The target is a DUF3455 domain-containing protein.

Target sequence: MTSLPRTFRHRTASALLLALAMTSAQTAMAQTAPAALQPADAHHIVATLSATGVQIYVCKRDGDKPLAWVFKAPLAELYDASGKLVVKHGAGPSWEASDGSKITGKVLQQAPNTSEAGAIPLLLLQATNVGGAGLLSGVRYVQRLQTHGGIAPAQPCTEEGQEGRSPYLAQYVFLD

Starting minibinder sequence: NEKEELDKRIKELMEESMKKNNPRNKILFRILQLLRAGLRTSGPKARRQIRRQLKDIKEALDEQ

A model of the two together, with the target as the first chain:
């Protein structure tokens, strides 16, 4: 009598990016965004993605003011619940999907992250399509939620043009 | 293997972040915890990004 091998035990889905994305998607309407960050016209969720990366700052002198860190750009990769890279996030701010669809954003509203002091704020952005057809081409709004870190470096900058990178995590919700 | 190497590196940085009790290091520790949780099911692109972010976290720790 031949016994068939049993299927392997369930893998624990332990990808942080996966768990956060799944949880946020399932609780979206009540818990994922403060009211101030919900667009006035109700939209459907196109994607909920987890970001890992940095916020990039540059040292600048503005007139006769002291040198200070000034936000330059994000540099992050966004993953779906299965751990697949779906979107690259960069200057603009911009989001470009692996299928070539691309949007840029303009901040409409922000709110403090009251759950984590020292995290960058939560955002609502208006999206503009700047790429081809695909995942992002119908997106009209982006929310940045569940932020961790990303504020300017604690050590003061000392030279104009010096760059500082601040690690951050966030969830991005794309709405059409 | 690569996952074991990255897990060891994350633990080293978590230990380093605990040497100073300040708000920035607490945030970096939490980011490291979250990266460690995701590592076990990560693919090659995610592991490359984790490696890059660990370098940035090390630099942030060294600034403090």
């Amino acid at each position: 009598m031949t016994s068939l091998p049993r299927t392997f035990r369930h893998r624990t889905a332990s990808a942080l990016l996966l768990a956060l994305a799944m949880t946020s998607a399932q609780t979206a309407m009540a818990q994922t965004a403060p009211a101030a960050l919900q667009p006035a016209d109700a939209h459907h969720i196109v994607a909920t993605l987890s970001a890992t990366g940095v916020q990039i700052y540059v040292c600048k002198r503005d007139g006769d003011k002291p040198l200070a860190w000034v936000f330059k750009a994000p540099l992050a990769e966004l993953y779906d619940a299965s751990g697949k890279l779906v979107v690259k996030h960069g200057a603009g701010p911009s989001w470009e999907a692996s299928d070539g669809s691309k949007i840029t954003g303009k901040v409409l509203q922000q709110a403090p992250n009251t759950s984590e002091a020292g995290a960058i704020p939560l955002l609502l952005l208006q999206a503009t399509n700047v790429g081809g057809a695909g995942l992002l081409s119908g997106v009209r709004y982006v929310q940045r939620l569940q932020t961790h870190g990303g504020i300017a470096p604690a050590q003061p900058c000392t030279e104009e043009g010096q760059e500082g990178r601040s690690p951050y995590l966030a969830q991005y919700v794309f709405l059409d | 293997n690569e996952k074991e190497e990255l897990d060891k590196r994350i633990k080293e940085l978590m230990e380093e972040s605990m040497k100073k009790n300040n708000p920035r290091n607490k945030i970096l520790f939490r980011i490291l915890q979250l990266l460690r949780a995701g590592l076990r099911t990560s693919g090659p692109k995610a592991r490359r990004q984790i490696r890059r972010q660990l370098k940035d976290i090390k630099e942030a720790l060294d600034e403090q």

All structures and binding effects described here are predicted by computation, and none has been measured in a laboratory.

The first design applies p.Leu34Ile to the starting binder, which is the parent until a better design replaces it. Leu34, on helix 2, rests against target His148 and Leu169. Following the edit, the complex is predicted to be less stable. Ile34 meets target Thr52 instead, the binder shifts, and its Ile31 loses target His148 and Pro167. Branching near the backbone probably spoils the fit that leucine provides.

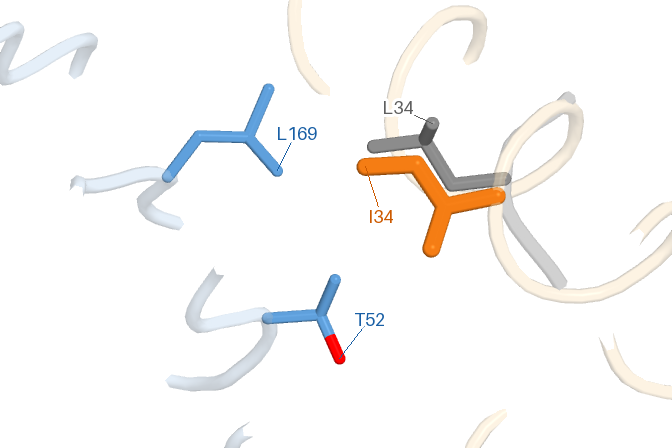
Close-up of p.Leu34Ile with the parent overlaid on the new pose, showing the old side chain in gray, the new in orange, and target Thr52 and Leu169 in blue. The close-ups each come from a single predicted structure, whose polar contacts are dashed; the description keeps to bonds found in a majority of the models.

The edit p.Leu28Phe replaces a helix 2 leucine that lies against target Pro167. Predicted affinity falls far below the parent's. No reliable binding arrangement emerges, perhaps because the rigid ring is hard to accommodate beside the proline.

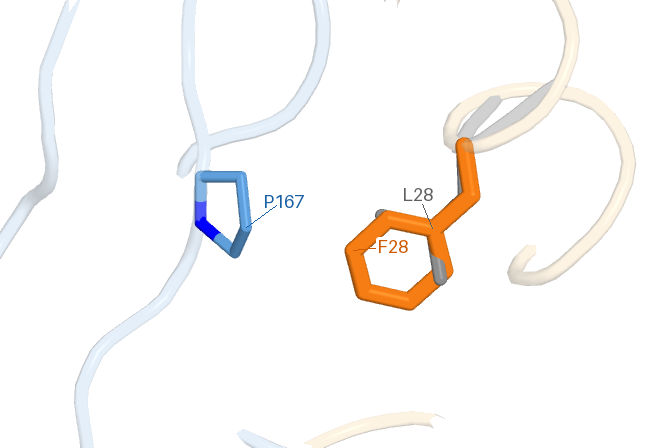
The p.Leu28Phe variant on the parent's pose, with target Pro167.

On helix 3, p.Ala46Asp changes an alanine that contacts target Tyr79. Taken alone, this variant is expected to bind far less tightly than the parent. Its placement is uncertain. Burying a carboxylate against the aromatic ring, where a methyl group sat, is probably costly.

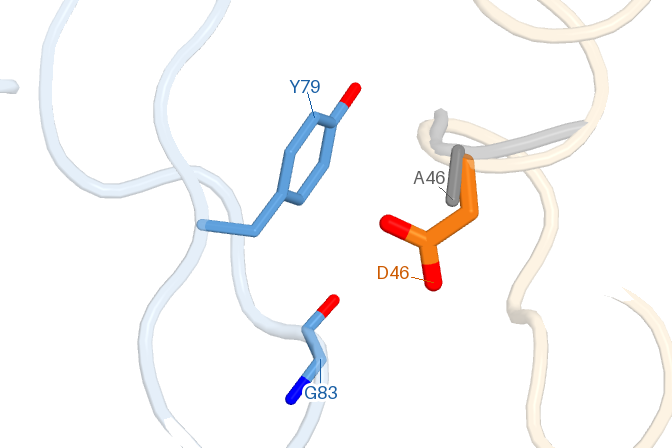
The p.Ala46Asp variant on the parent's pose, with target Tyr79 and Gly83.

The edit p.Gln53Ile alters a helix 3 glutamine that sits against target Thr52 and Gly53, hydrogen-bonding to Thr52 and to the backbone of Gly53 and Tyr168. Following this edit, the modelled complex is much less stable. It has no well-defined geometry, plausibly because an isoleucine side chain cannot supply those hydrogen bonds.

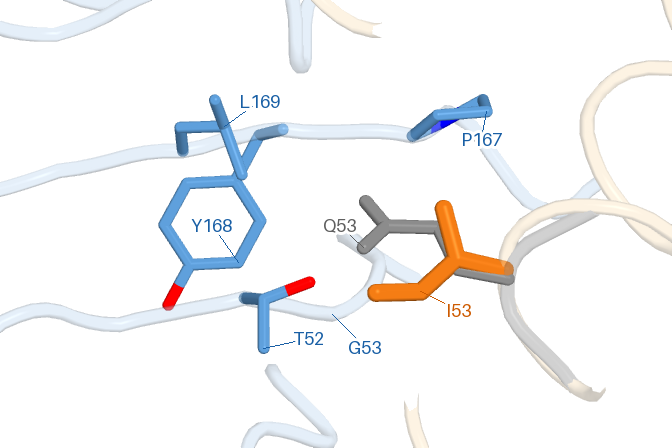
The p.Gln53Ile variant on the parent's pose, near target Thr52, Gly53 and Tyr168.

With p.Leu34Trp, an indole replaces the leucine that touches target His148 and Leu169. Computed affinity declines steeply from the parent. The binder cannot be placed reliably, suggesting that tryptophan is too large for this site.

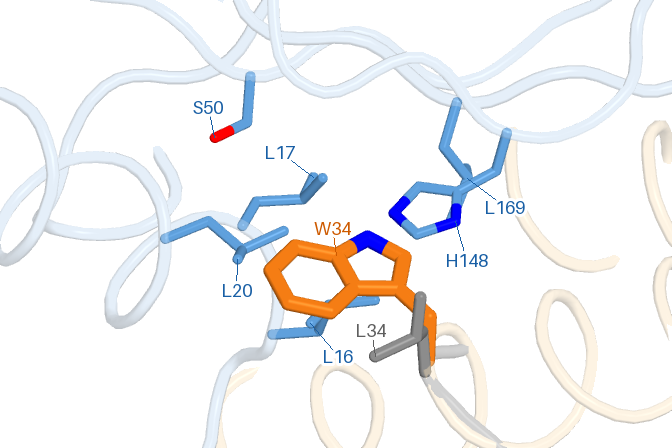
The p.Leu34Trp variant on the parent's pose, near target Ser50, His148 and Leu169.

The edit p.Leu34Val shortens the same side chain beside target His148 and Leu169. On its own, this variant is predicted to bind less tightly than the parent. Val34 keeps Leu169 but loses His148, so leucine's reach appears to matter.

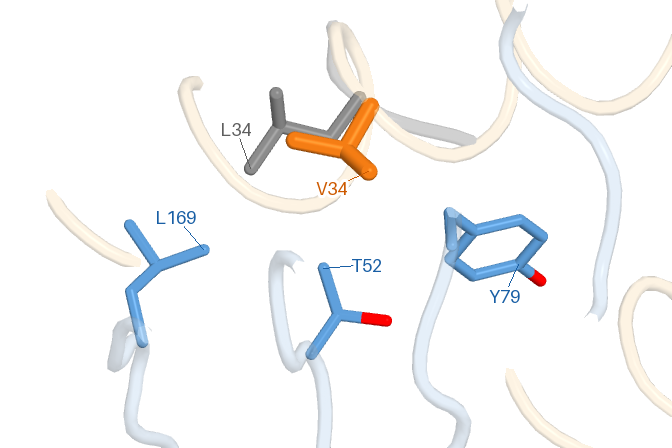
The p.Leu34Val variant with the parent overlaid, showing target Thr52, Tyr79 and Leu169.

In helix 3, p.Arg52Asp reverses the charge of a residue that forms a salt bridge with target Glu77. After the edit, the complex is predicted to be far less stable. No dependable pose is found. The bridge is no longer possible, and the new carboxylate may also repel Glu77.

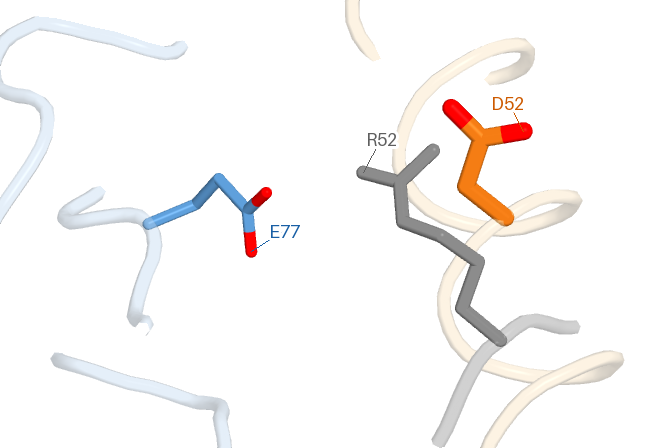
Close-up of p.Arg52Asp with target Glu77.

The edit p.Leu35Met concerns a helix 2 leucine that only grazes target Leu16, Thr52 and Leu169. The affinity prediction is a large decline from the parent. The binding mode is unresolved, and such marginal contacts do not explain the size of the loss.

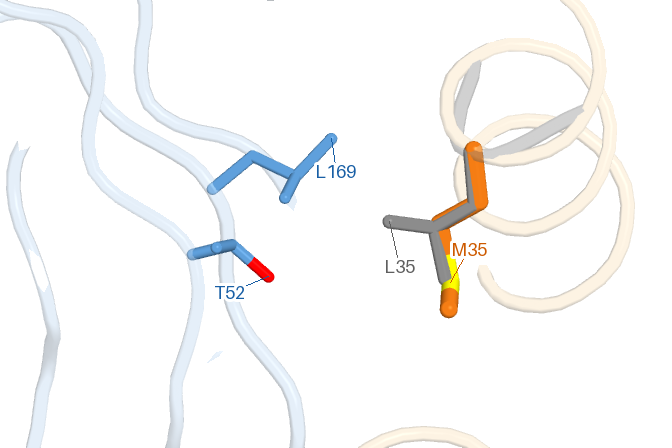
The p.Leu35Met variant on the parent's pose, with target Thr52 and Leu169.

Also on helix 2, p.Ile31Arg replaces an isoleucine nestled against target His148, Pro167 and Leu169. Taken alone, the variant is expected to bind much more weakly than the parent. It finds no convincing position, probably because this largely nonpolar patch is a poor home for a long, charged side chain.

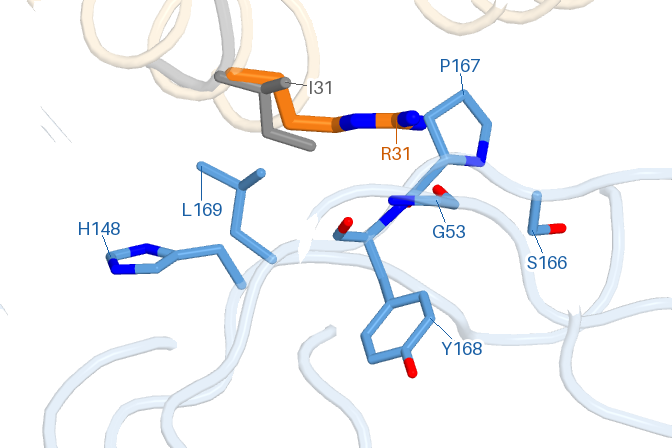
The p.Ile31Arg variant on the parent's pose, near target His148, Pro167 and Leu169.

The edit p.Ala37Lys lengthens a helix 2 residue that lightly brushes target Ser14 and Ala15. Following it, the modelled complex is more stable, and this design becomes the parent. Lys37 makes no persistent target contact, although the backbone of binder Glu63 gains a hydrogen bond to target Gln155. The benefit may be indirect.

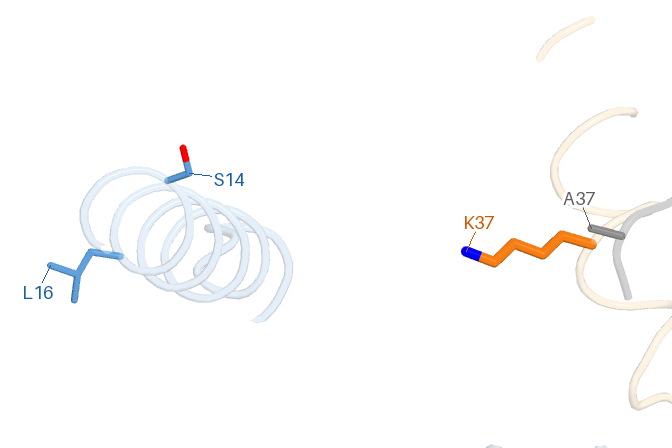
Close-up of p.Ala37Lys with target Ser14 and Leu16.

The edit p.Arg24Tyr changes a helix 2 arginine that, in this parent, just skims target Pro153 and Ala154. Predicted affinity drops sharply from the parent. No trustworthy pose results. Arginine hydrogen-bonds to the backbone of target Ala152 in the starting design, so a flexible donor may suit this loop better than a ring.

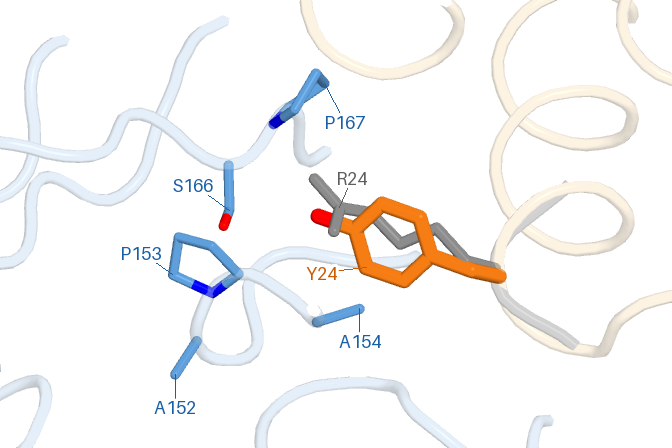
The p.Arg24Tyr variant on the parent's pose, near target Ala152, Pro153 and Ala154.

With p.Arg52Asn, a neutral amide replaces the arginine paired with target Glu77. This variant is predicted to bind more tightly than the parent, and the edit is carried forward alongside p.Ala37Lys. Asn52 has no lasting target contact, which leaves the gain unexplained. The salt bridge seems dispensable here, so the earlier aspartate result more likely reflects its negative charge.

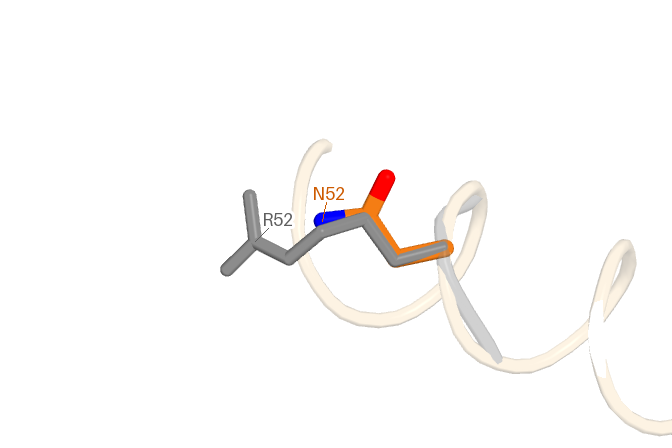
Close-up of p.Arg52Asn with the parent overlaid on the new pose.

On helix 1, p.Asp7Glu adds a methylene to a residue with no regular target partner. Following the edit, the computed complex is far less stable. The binder's position becomes uncertain, and interface contacts offer no explanation.

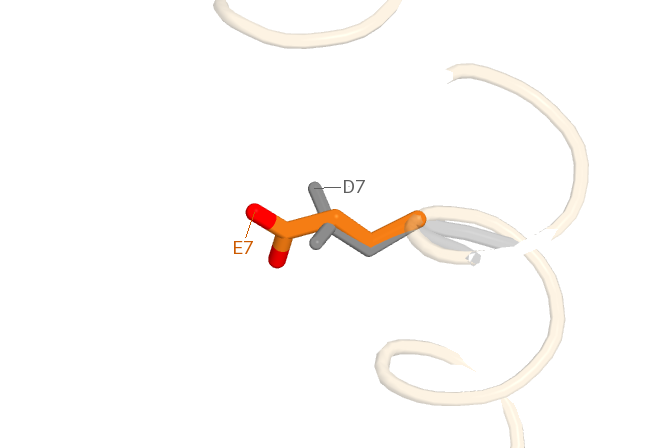
The p.Asp7Glu variant laid onto the parent's pose.

The edit p.Arg9Met removes a charge from another helix 1 residue lacking sustained target contact. Modelled affinity shows a large decline from the parent. Met9 does not engage the target either, yet the binder docks differently. An effect on the binder's own helices is possible, but the contacts do not establish one.

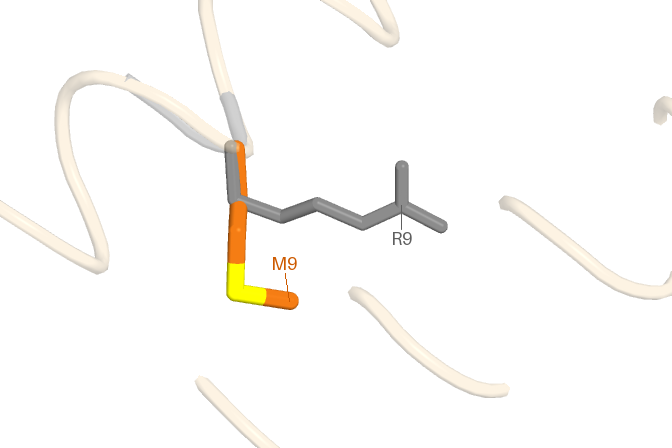
Close-up of p.Arg9Met with the parent overlaid on the new pose.

In helix 2, p.Ile27Ser puts a small polar residue in place of an isoleucine lying against target Gly118. With this edit alone, the variant is expected to bind far more tightly than the parent, which it replaces. Ser27 hydrogen-bonds to target Glu116 and fits against both Glu116 and Gly118. Binder Pro23, Arg30 and Ile31 gain contacts with target Ala117, His148 and Tyr168, respectively, while binder Gln53 loses its hydrogen bond to target Thr52. Serine probably lets the helix settle closer to the target loop while giving the glutamate a partner.

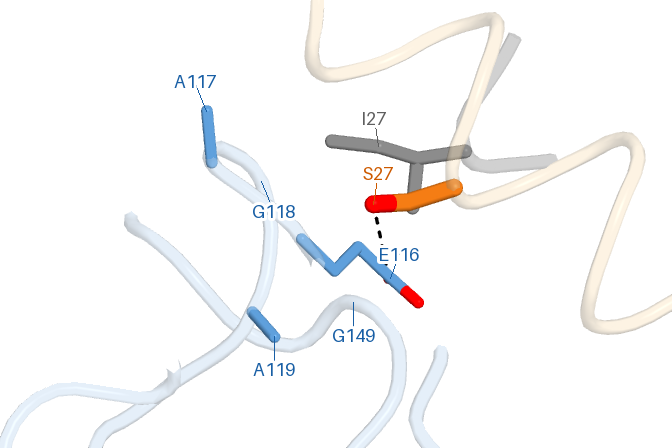
Close-up of p.Ile27Ser near target Glu116, Ala117 and Gly118.

The edit p.Leu28Arg replaces the leucine resting on target Pro167. Following it, the complex is predicted to be about equally stable, and the parent is retained. Arg28 holds no consistent target contact. Binder Arg24 leaves target Pro153 for Ile151 and Ala154 and hydrogen-bonds to the backbone of Ala152, which may offset the loss. Arginine can perhaps bend away where phenylalanine, tried in an earlier parent, cannot.

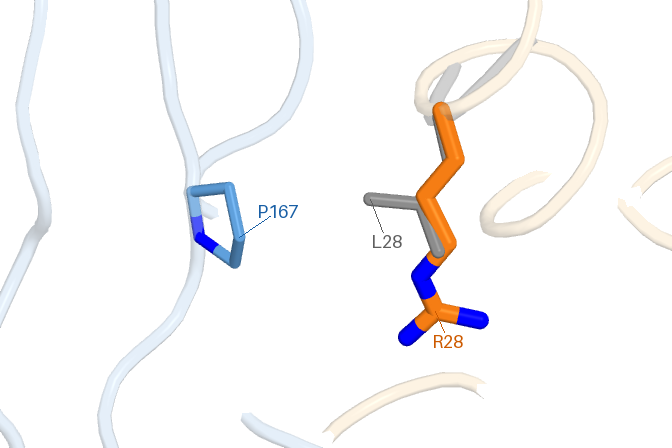
Close-up of p.Leu28Arg with target Pro167.

The edit p.Ile31Leu moves the branch point of a side chain that now contacts target His148, Pro167, Tyr168 and Leu169. Predicted affinity declines greatly from the parent. Leu31 touches the same residues, while binder Gln53 trades its packing against target Thr52 for a hydrogen bond. These changes hardly account for the loss, though isoleucine's exact shape may matter.

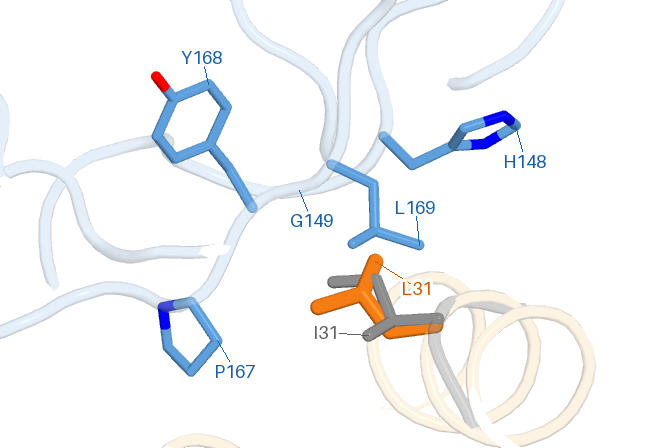
Close-up of p.Ile31Leu near target His148, Pro167, Tyr168 and Leu169.

The best design overall combines p.Ile27Ser, p.Ala37Lys and p.Arg52Asn. It is predicted to bind far better than the starting binder, with a confidently modelled interface.

Final sequence: NEKEELDKRIKELMEESMKKNNPRNKSLFRILQLLRKGLRTSGPKARRQIRNQLKDIKEALDEQ

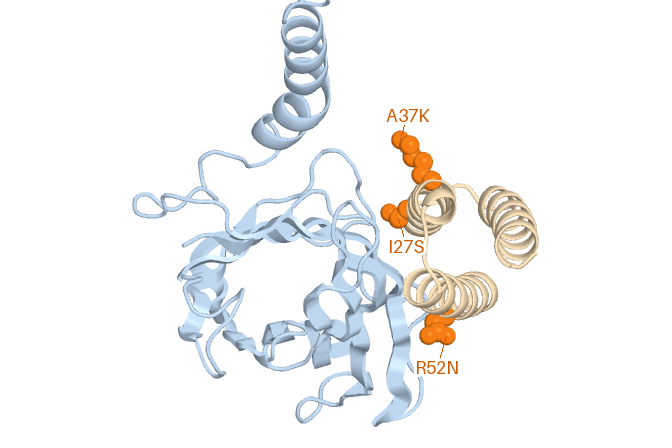
The whole final complex, with the target in pale blue, the binder in pale orange and the side chains of binder Ser27, Lys37 and Asn52 as orange spheres.

For this target, the predictions favor an interface carried by binder helices 2 and 3. On helix 2 they favor precisely shaped aliphatic side chains, Ile31 and Leu34, against the target patch around His148 and Leu169, and a small hydrogen-bond donor at position 27 beside target Glu116. Binder position 28 accepts leucine or arginine, arginine is preferred to tyrosine at 24, and lysine to alanine at 37.

On helix 3 they favor a small nonpolar Ala46 against target Tyr79, a Gln53 amide bonded to the target backbone at Gly53 and Tyr168, and neutral asparagine at 52. Binder Arg48 and Asp56 form salt bridges with target Glu77 and Arg165, respectively, and binder Gln49 bonds to the backbone of target Thr52, although no edit tests these positions.

The predictions disfavor aromatic rings at binder positions 24, 28 and 34, arginine at 31, aspartate at 46 or 52, and isoleucine at 53. Even conservative edits at 31, 34 and 35, and those at 7 and 9 outside the interface, weaken predicted binding, so neither chemical similarity nor a lack of contact makes an edit safe.